# Designing a nanobody against a nuclear transport factor 2 family protein

The target is a bacterial nuclear transport factor 2 family protein.

Target sequence: MDPSNQGVKPKLDGLITEFFRAVSFETGGVPPYETIRDLFIERALLIKNVGTTPEISSVDEFIRPREALVRSGTLARFHEAEVSESTLIFGNVAHRFSAYTKSGTSSGIAFEARGMITTQFINTPAGWKMSAMA

Starting nanobody, numbered sequentially rather than by an antibody scheme: QVQLQESGGGLVQAGGSLRLSCAASGSNIEFNTVGWYRQAPGKQREFVAISWDETTKYAGSVKGRFTISRDNAKNTVYLQMNSLEPEDTAVYYCNVIDDVVAYWGQGTQVTVSA

Predicted starting complex, target first:
Amino acid sequence: MDPSNQGVKPKLDGLITEFFRAVSFETGGVPPYETIRDLFIERALLIKNVGTTPEISSVDEFIRPREALVRSGTLARFHEAEVSESTLIFGNVAHRFSAYTKSGTSSGIAFEARGMITTQFINTPAGWKMSAMA
Amino acid sequence: QVQLQESGGGLVQAGGSLRLSCAASGSNIEFNTVGWYRQAPGKQREFVAISWDETTKYAGSVKGRFTISRDNAKNTVYLQMNSLEPEDTAVYYCNVIDDVVAYWGQGTQVTVSA
């Protein structure tokens, strides 16, 4: 690791940890989804590209459907966590490749899942922020 | 968009077998929880089988007779139904939990005659 980058990695770790904390909640709780906005730049993109056409969302388009699912009781519990990562830092930009797990209860169905996320970060006058997750 | 398409239903005599298929698109079933549910006329939808990674679970009424499986290369979930009974008559639905949302197929009718 480049010694000049040693202070950067913990900040990027913090952004990811806070993202997963903000989406997670126990039964009866209310996840603090609004705190997610501060982790991203305004024009950030969240992307799901599993099918033939990419699904591209703004931060608000990611948050609002989840708020509705929680409010209705449809999403009753959720936990998401990073299990491993590889992070590369170059100046004021960075890239992270993460393995994650998730579990919860949706529509009365207990579920578990796993996957991979790629995250892009940029350093701004307000500090490091995420610019994309896919 | 997650989409699920069931097939393989039909009419079968008691003691017979059927294999249901559920082709998925927009979701990678290898990494997600998948399942089968059924609904008889006038009844609530009930759990049949669920699979996550190497874990499978079954309703007591079908355990030993039904087997859930997956073909990840085809992105397809199966329900092998053996030793069918008239009580198994129902519309069978496959299910995937993708992200935080439950997605359902249109259902396929299974009718077991005495």

All structures and binding outcomes here are computed predictions, untested by experiment.

## The CDR3 loop

Round 1. Binder Asp99 forms salt bridges with target Arg66 and Lys102. True or false: the swap D99L strengthens predicted binding.

Result: False; predicted binding gets far weaker, and the variant cannot be placed reliably on the target. Leucine has no charge to offer the two basic side chains, which probably explains the loss. The starting design remains the template, the best design so far and the base for the next swap.

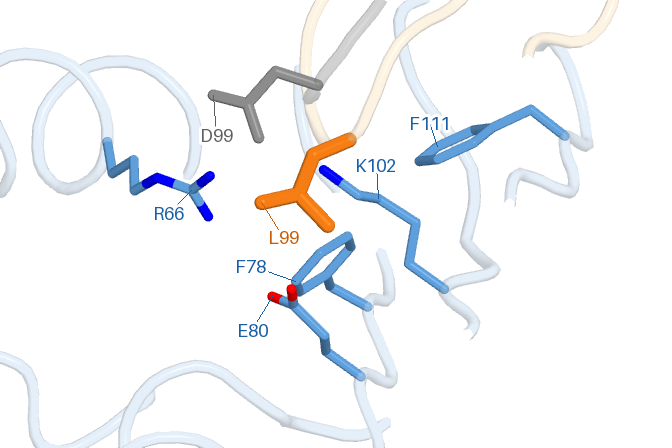
D99L overlaid on the earlier pose, with the old side chain gray, the new one orange, and target residues including Arg66 and Lys102 blue. These views use one predicted model apiece and draw its polar contacts as dashes; the text counts only contacts that most of the models share.

Round 2. Binder Asn95 grazes target Ile109, while binder Ala102 just reaches target Ser106 and Ser107. Can N95F with A102V be regarded as beneficial?

Result: Yes, the pair is predicted to be beneficial, and both swaps enter the template. Phe95 and Val102 now rest against target Ile109, and Val102 also meets target Ser106. Burying the hydrophobic isoleucine more fully is a plausible reason, though neither swap can be credited alone.

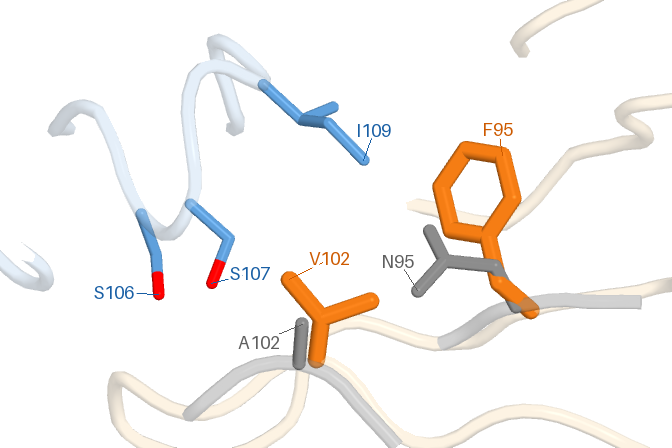
N95F and A102V beside target Ser106, Ser107 and Ile109.

## The loops along the target strand around Glu112

Round 3. In CDR1, Asn28 brushes target Val50. Binder Thr33 lies against target Phe111 and hydrogen-bonds to the backbone of Glu112, partly through its own backbone. Is N28I with T33K likely to hurt the interaction?

Result: Yes, it is predicted to hurt badly, and no trustworthy binding arrangement emerges. A long lysine may disturb the close backbone pairing that threonine allows, but the two swaps are not tested separately.

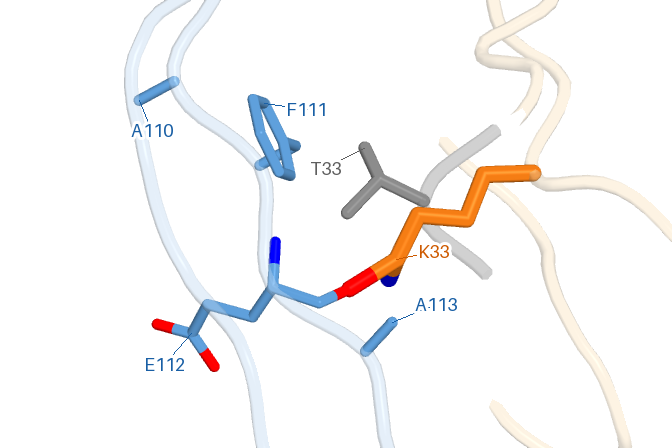
T33K beside target Ala110, Phe111, Glu112 and Ala113.

Round 4. Binder Asn28 hardly reaches target Val50, while binder Phe31 leans on target Arg114 and pairs with its backbone. With N28Y and F31Y, is binding tightened or loosened?

Result: Seemingly neither, according to the prediction, so the template stands. Tyr28 makes fuller contact with target Val50, and Tyr31 does what phenylalanine did. The added contact appears to be worth little.

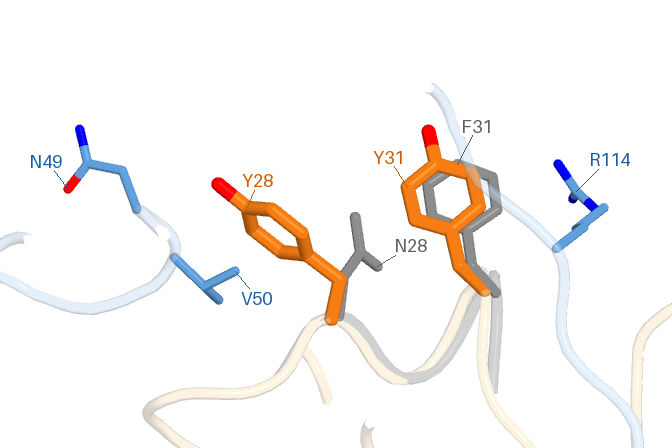
N28Y and F31Y with target Asn49, Val50 and Arg114.

Round 5. Gly26 in CDR1 skims target Lys48, Val50 and Gly51, and binder Phe31 holds target Arg114. True or false: G26P with F31Y strengthens predicted binding.

Result: False; predicted binding gets weaker. Pro26 only brushes target Gly51 and Thr52. Binder Tyr31 and Thr33 lose their backbone pairing with target Arg114 and Glu112, although binder Val102 gains contact with target Ser107. Since Tyr31 keeps its pairing in round 4, the likelier cause is the rigid proline reshaping the loop.

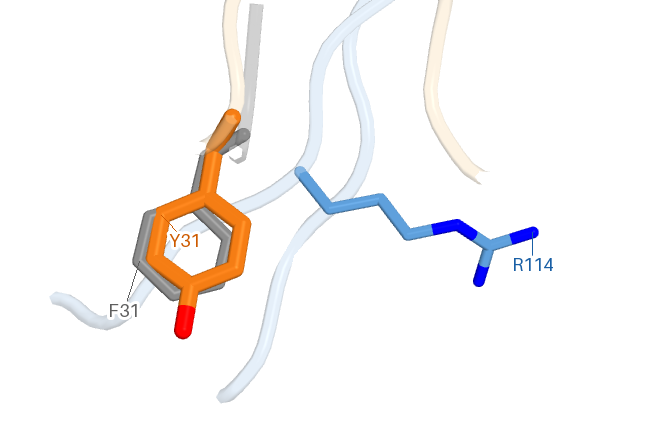
F31Y beside target Arg114.

Round 6. Trp52 in CDR2 sits against target Glu112 and hydrogen-bonds to it. Can W52H be regarded as beneficial for engaging the target?

Result: No, it is predicted to be inconsequential, and tryptophan stays. His52 lacks the hydrogen bond but touches both Phe111 and Glu112 on the target, so loss and gain may cancel.

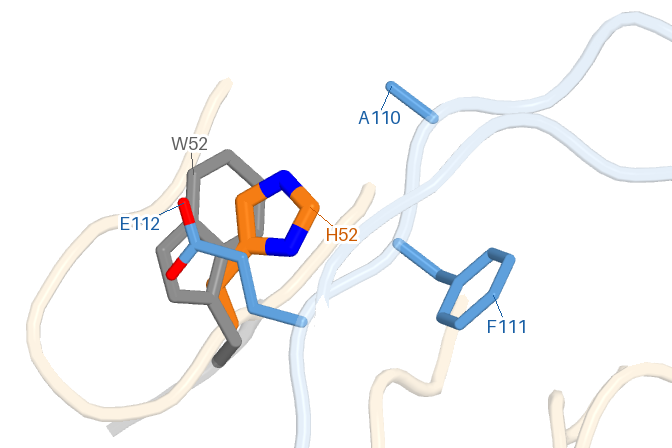
W52H near target Ala110, Phe111 and Glu112.

Round 7. Binder Thr33 pairs with the backbone of target Glu112, and Ile97 in CDR3 covers target Ile109 and Phe111. Is T33K with I97V likely to hurt the interaction?

Result: Yes, the expected damage is large. Lys33 gains a salt bridge to target Glu112 and a hydrogen bond to the backbone of Ala110, but the backbone bonds to Glu112 disappear. Binder Phe31 lets go of target Arg114, and the shorter Val97 keeps only target Phe111. Both variants carrying Lys33 fare very poorly, suggesting that a new charge pair cannot replace the backbone pairing, though Val97 may share the blame.

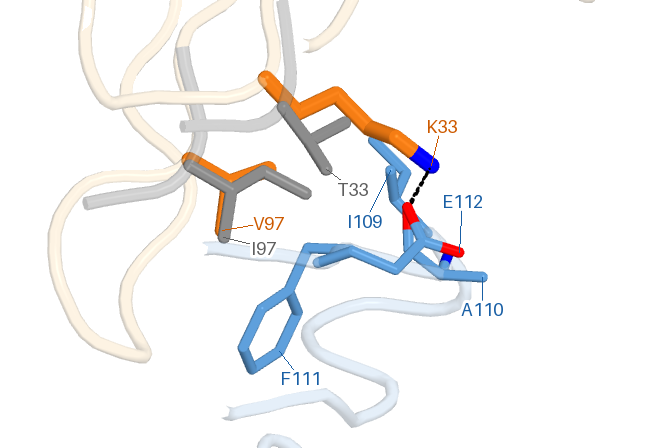
T33K and I97V along target Ile109, Ala110, Phe111 and Glu112.

## The middle of CDR3 and the neighbouring loops

Round 8. Binder Asn28 grazes target Val50. Val100 in CDR3 nestles among target Arg66, Leu75 and Phe78, with its backbone hydrogen-bonded to Ser106. With N28Y and V100E, is binding tightened or loosened?

Result: Tightened, by the look of the prediction, and both swaps join the template. Glu100 keeps the contacts with target Leu75, Phe78 and Ser106, reaches Phe111 and forms a salt bridge with Lys102. Nearby, binder Asp99 adds a salt bridge to target Lys48, and binder Val101 settles on target Leu69. Glutamate may suit this mixed pocket because its carbon stem meets the hydrophobic residues while its tip reaches the lysine. Tyr28 meets target Val50, as it does without evident benefit in round 4.

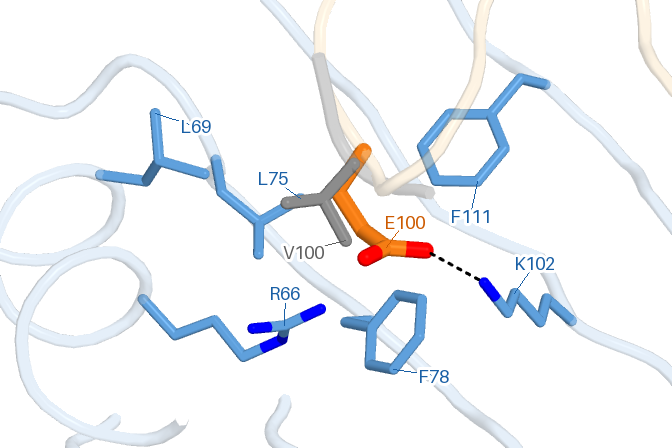
V100E among target Arg66, Leu69, Leu75, Phe78, Lys102 and Phe111.

Round 9. Binder Gly26 makes only glancing contact with target Val50 and Gly51. True or false: G26M strengthens predicted binding.

Result: False; predicted binding gets weaker. Met26 scarcely reaches target Val50, while binder Ser27 gains hydrogen bonds to that residue's backbone. These contacts do not explain the decline.

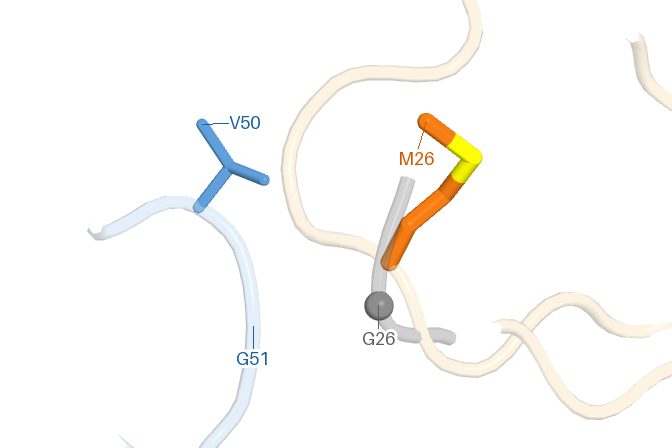
G26M near target Val50 and Gly51.

Round 10. In the current template, binder Trp52 rests on target Glu112 without a hydrogen bond. Can W52F be regarded as beneficial?

Result: Yes, it benefits modelled binding and is carried forward. Phe52 lies across target Glu112, Ala113 and Arg114. A compact, nonpolar ring seems to fit this stretch of strand better than bulky tryptophan or the more polar histidine tried earlier.

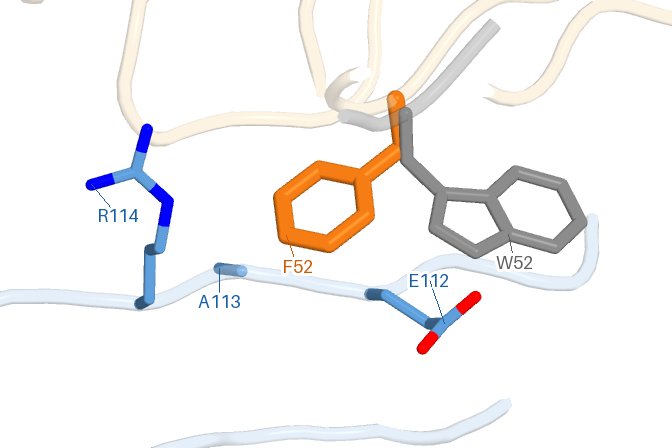
W52F beside target Glu112, Ala113 and Arg114.

Round 11. Binder Gly26 lies at the fringe of target Lys48, Val50 and Gly51. Is G26V likely to hurt the interaction?

Result: No, the predicted interaction stays about the same, and glycine is kept. Val26 merely skims target Val50 and Gly51, so it probably buries too little surface to matter.

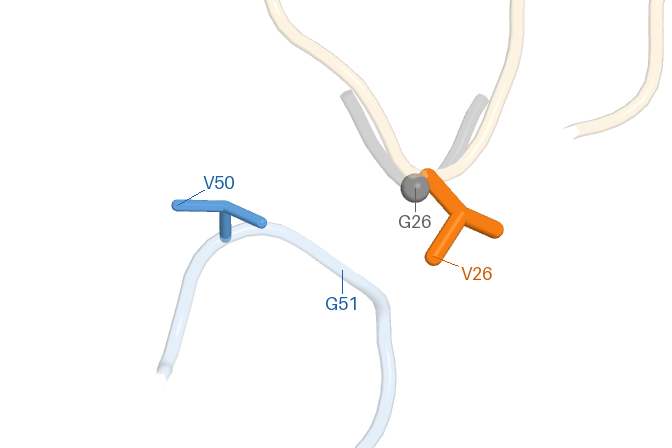
G26V near target Val50 and Gly51.

Round 12. Binder Tyr28 leans on target Val50. With Y28N, which restores the starting residue, is binding tightened or loosened?

Result: Seemingly neither, as modelled, even though Asn28 has no lasting contact with the target. Tyrosine stays in the template but looks dispensable, which points to V100E as the source of the gain in round 8.

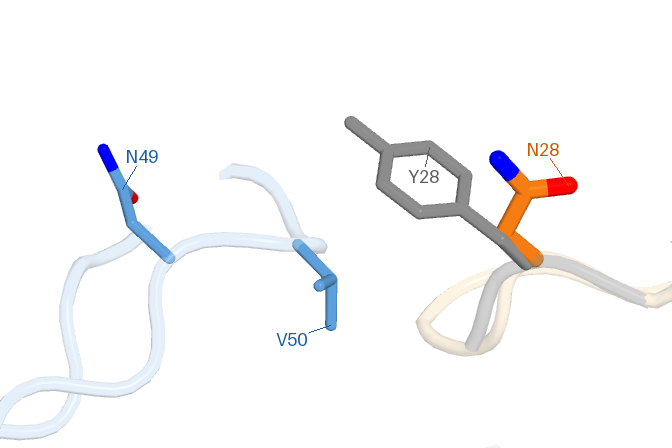
Y28N near target Asn49 and Val50.

## Around target Arg114, Leu69 and Val50

Round 13. Binder Phe52 spans target Glu112 to Arg114, and binder Asp53 forms a salt bridge with that arginine. True or false: F52N with D53Y strengthens predicted binding.

Result: False; predicted binding gets weaker. Asn52 touches only target Glu112. Tyr53 lies against target Arg114, which loses its salt bridges to both position 53 and Glu30 of the binder. The missing ring at 52, the lost charge pairs, or both could be responsible.

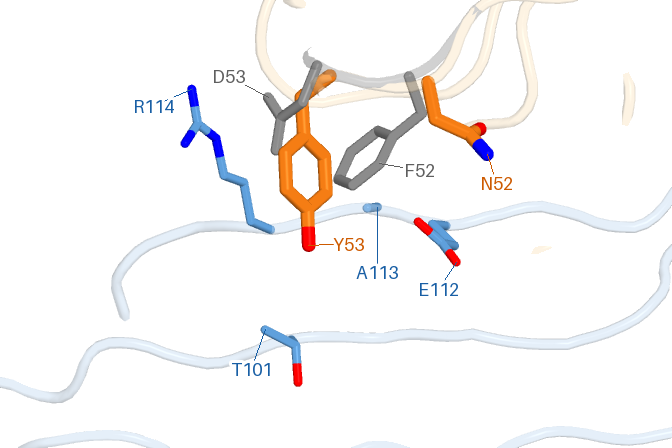
F52N and D53Y with target Thr101, Glu112, Ala113 and Arg114.

Round 14. Val101 in CDR3 sits against target Leu69. Can V101S be regarded as beneficial for engaging the target?

Result: No, it is computed to be inconsequential, and valine stays. Ser101 only grazes target Leu69 and Ser106. Binder Glu30 and Asp99 lose their respective salt bridges to target Arg114 and Lys102, and binder Glu100 slips off target Phe111. The remaining contacts apparently suffice.

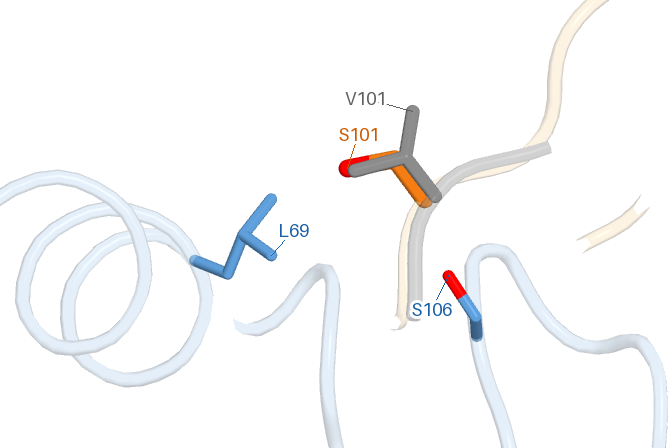
V101S near target Leu69 and Ser106.

Round 15. Binder Gly26 has only faint contact with target Lys48, Val50 and Gly51. Is G26F likely to hurt the interaction?

Result: No, the interaction is expected to stay much the same, and the template stands. Even this large ring just brushes target Val50. Size alone therefore seems not to explain the decline with methionine.

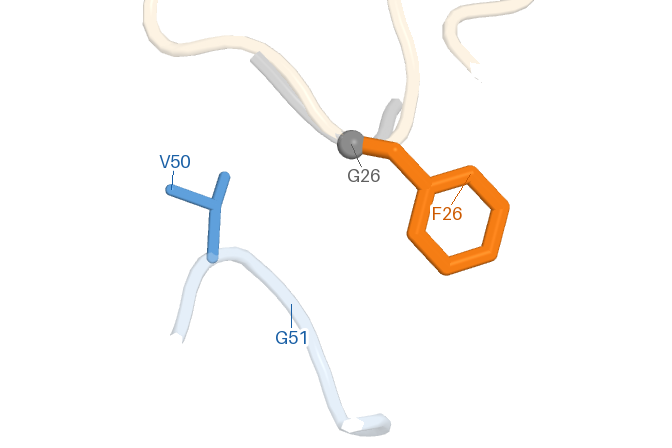
G26F near target Val50 and Gly51.

Round 16. Ser27 in CDR1 skims target Val50, and binder Val101 rests on target Leu69. With S27V and V101I, is binding tightened or loosened?

Result: Seemingly neither in the prediction, so neither swap is kept. Val27 and Ile101 reproduce the old contacts, suggesting that their extra hydrophobic bulk finds nothing new to cover.

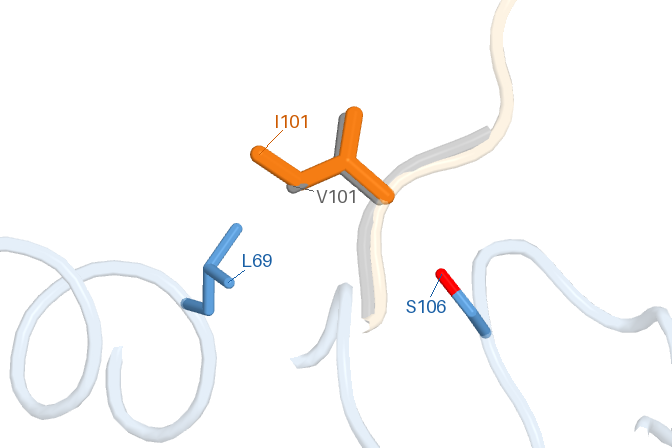
V101I near target Leu69 and Ser106.

Round 17. Glu30 in CDR1 forms a salt bridge with target Arg114, and binder Ile97 covers target Ile109 and Phe111. True or false: E30N with I97F strengthens predicted binding.

Result: False; predicted binding gets weaker. Asn30 holds target Arg114 through a backbone hydrogen bond instead. Phe97 adds contact with target Ser106, but binder Phe95, Asp99 and Val102 lose their grip on target Ile109, Lys102 and Ser106, respectively. The Glu30 bridge vanishes harmlessly in round 14, so crowding of CDR3 by the ring is the likelier cause, although the swaps are not separated.

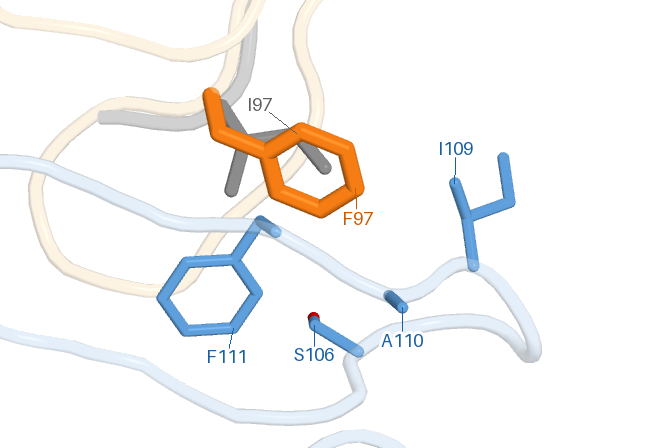
I97F among target Ser106, Ile109, Ala110 and Phe111.

Round 18. Asp53 in CDR2 lies against target Arg114 and pairs with its charge. Can D53L be regarded as beneficial?

Result: No, it is predicted to be inconsequential, and aspartate stays. Leu53 still touches target Arg114, though the salt bridges from binder positions 53 and 30 both go. These bridges appear optional, so the decline in round 13 more probably comes from losing Phe52 or accommodating Tyr53.

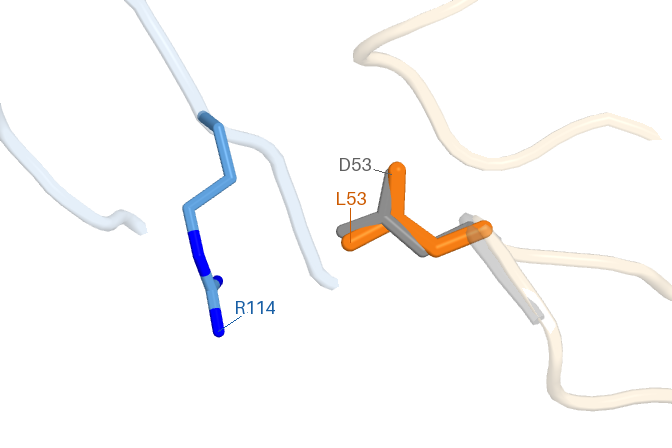
D53L beside target Arg114.

## The whole interface

The best design is the template from round 10, carrying N28Y, W52F, N95F, V100E and A102V. Its predicted binding is far better than that of the starting nanobody, and its interface is modelled with confidence.

Final sequence: QVQLQESGGGLVQAGGSLRLSCAASGSYIEFNTVGWYRQAPGKQREFVAISFDETTKYAGSVKGRFTISRDNAKNTVYLQMNSLEPEDTAVYYCFVIDDEVVYWGQGTQVTVSA

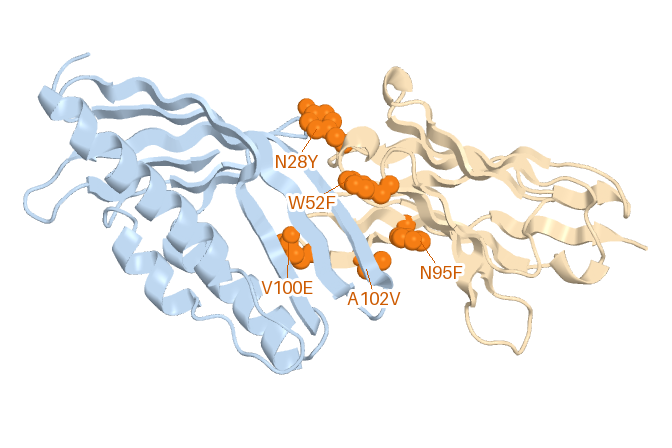
The final complex, with the target pale blue, the binder pale orange, and side chains that differ from the start as orange spheres.

What does this target want from a binder? The predictions favor an acidic CDR3, with Asp98, Asp99 and Glu100 facing the target's Lys48, Arg66 and Lys102, and Glu100 also lying against its hydrophobic pocket. They favor a hydrophobic cover over target Ile109, built from binder Phe95, Ile97 and Val102 with framework Tyr37 and Trp104. Along the same target strand, they favor backbone pairing from binder Phe31 and Thr33 to target Arg114 and Glu112, with a phenylalanine alongside at binder position 52.

The predictions argue against leucine at binder position 99 and methionine at 26. With less certainty, because the swaps come in pairs, they also disfavor lysine at 33, proline at 26, asparagine at 52, and a smaller or larger side chain at 97. Binder positions 27, 28, 53 and 101 tolerate some change, but show no clear predicted gain from the side chains tried.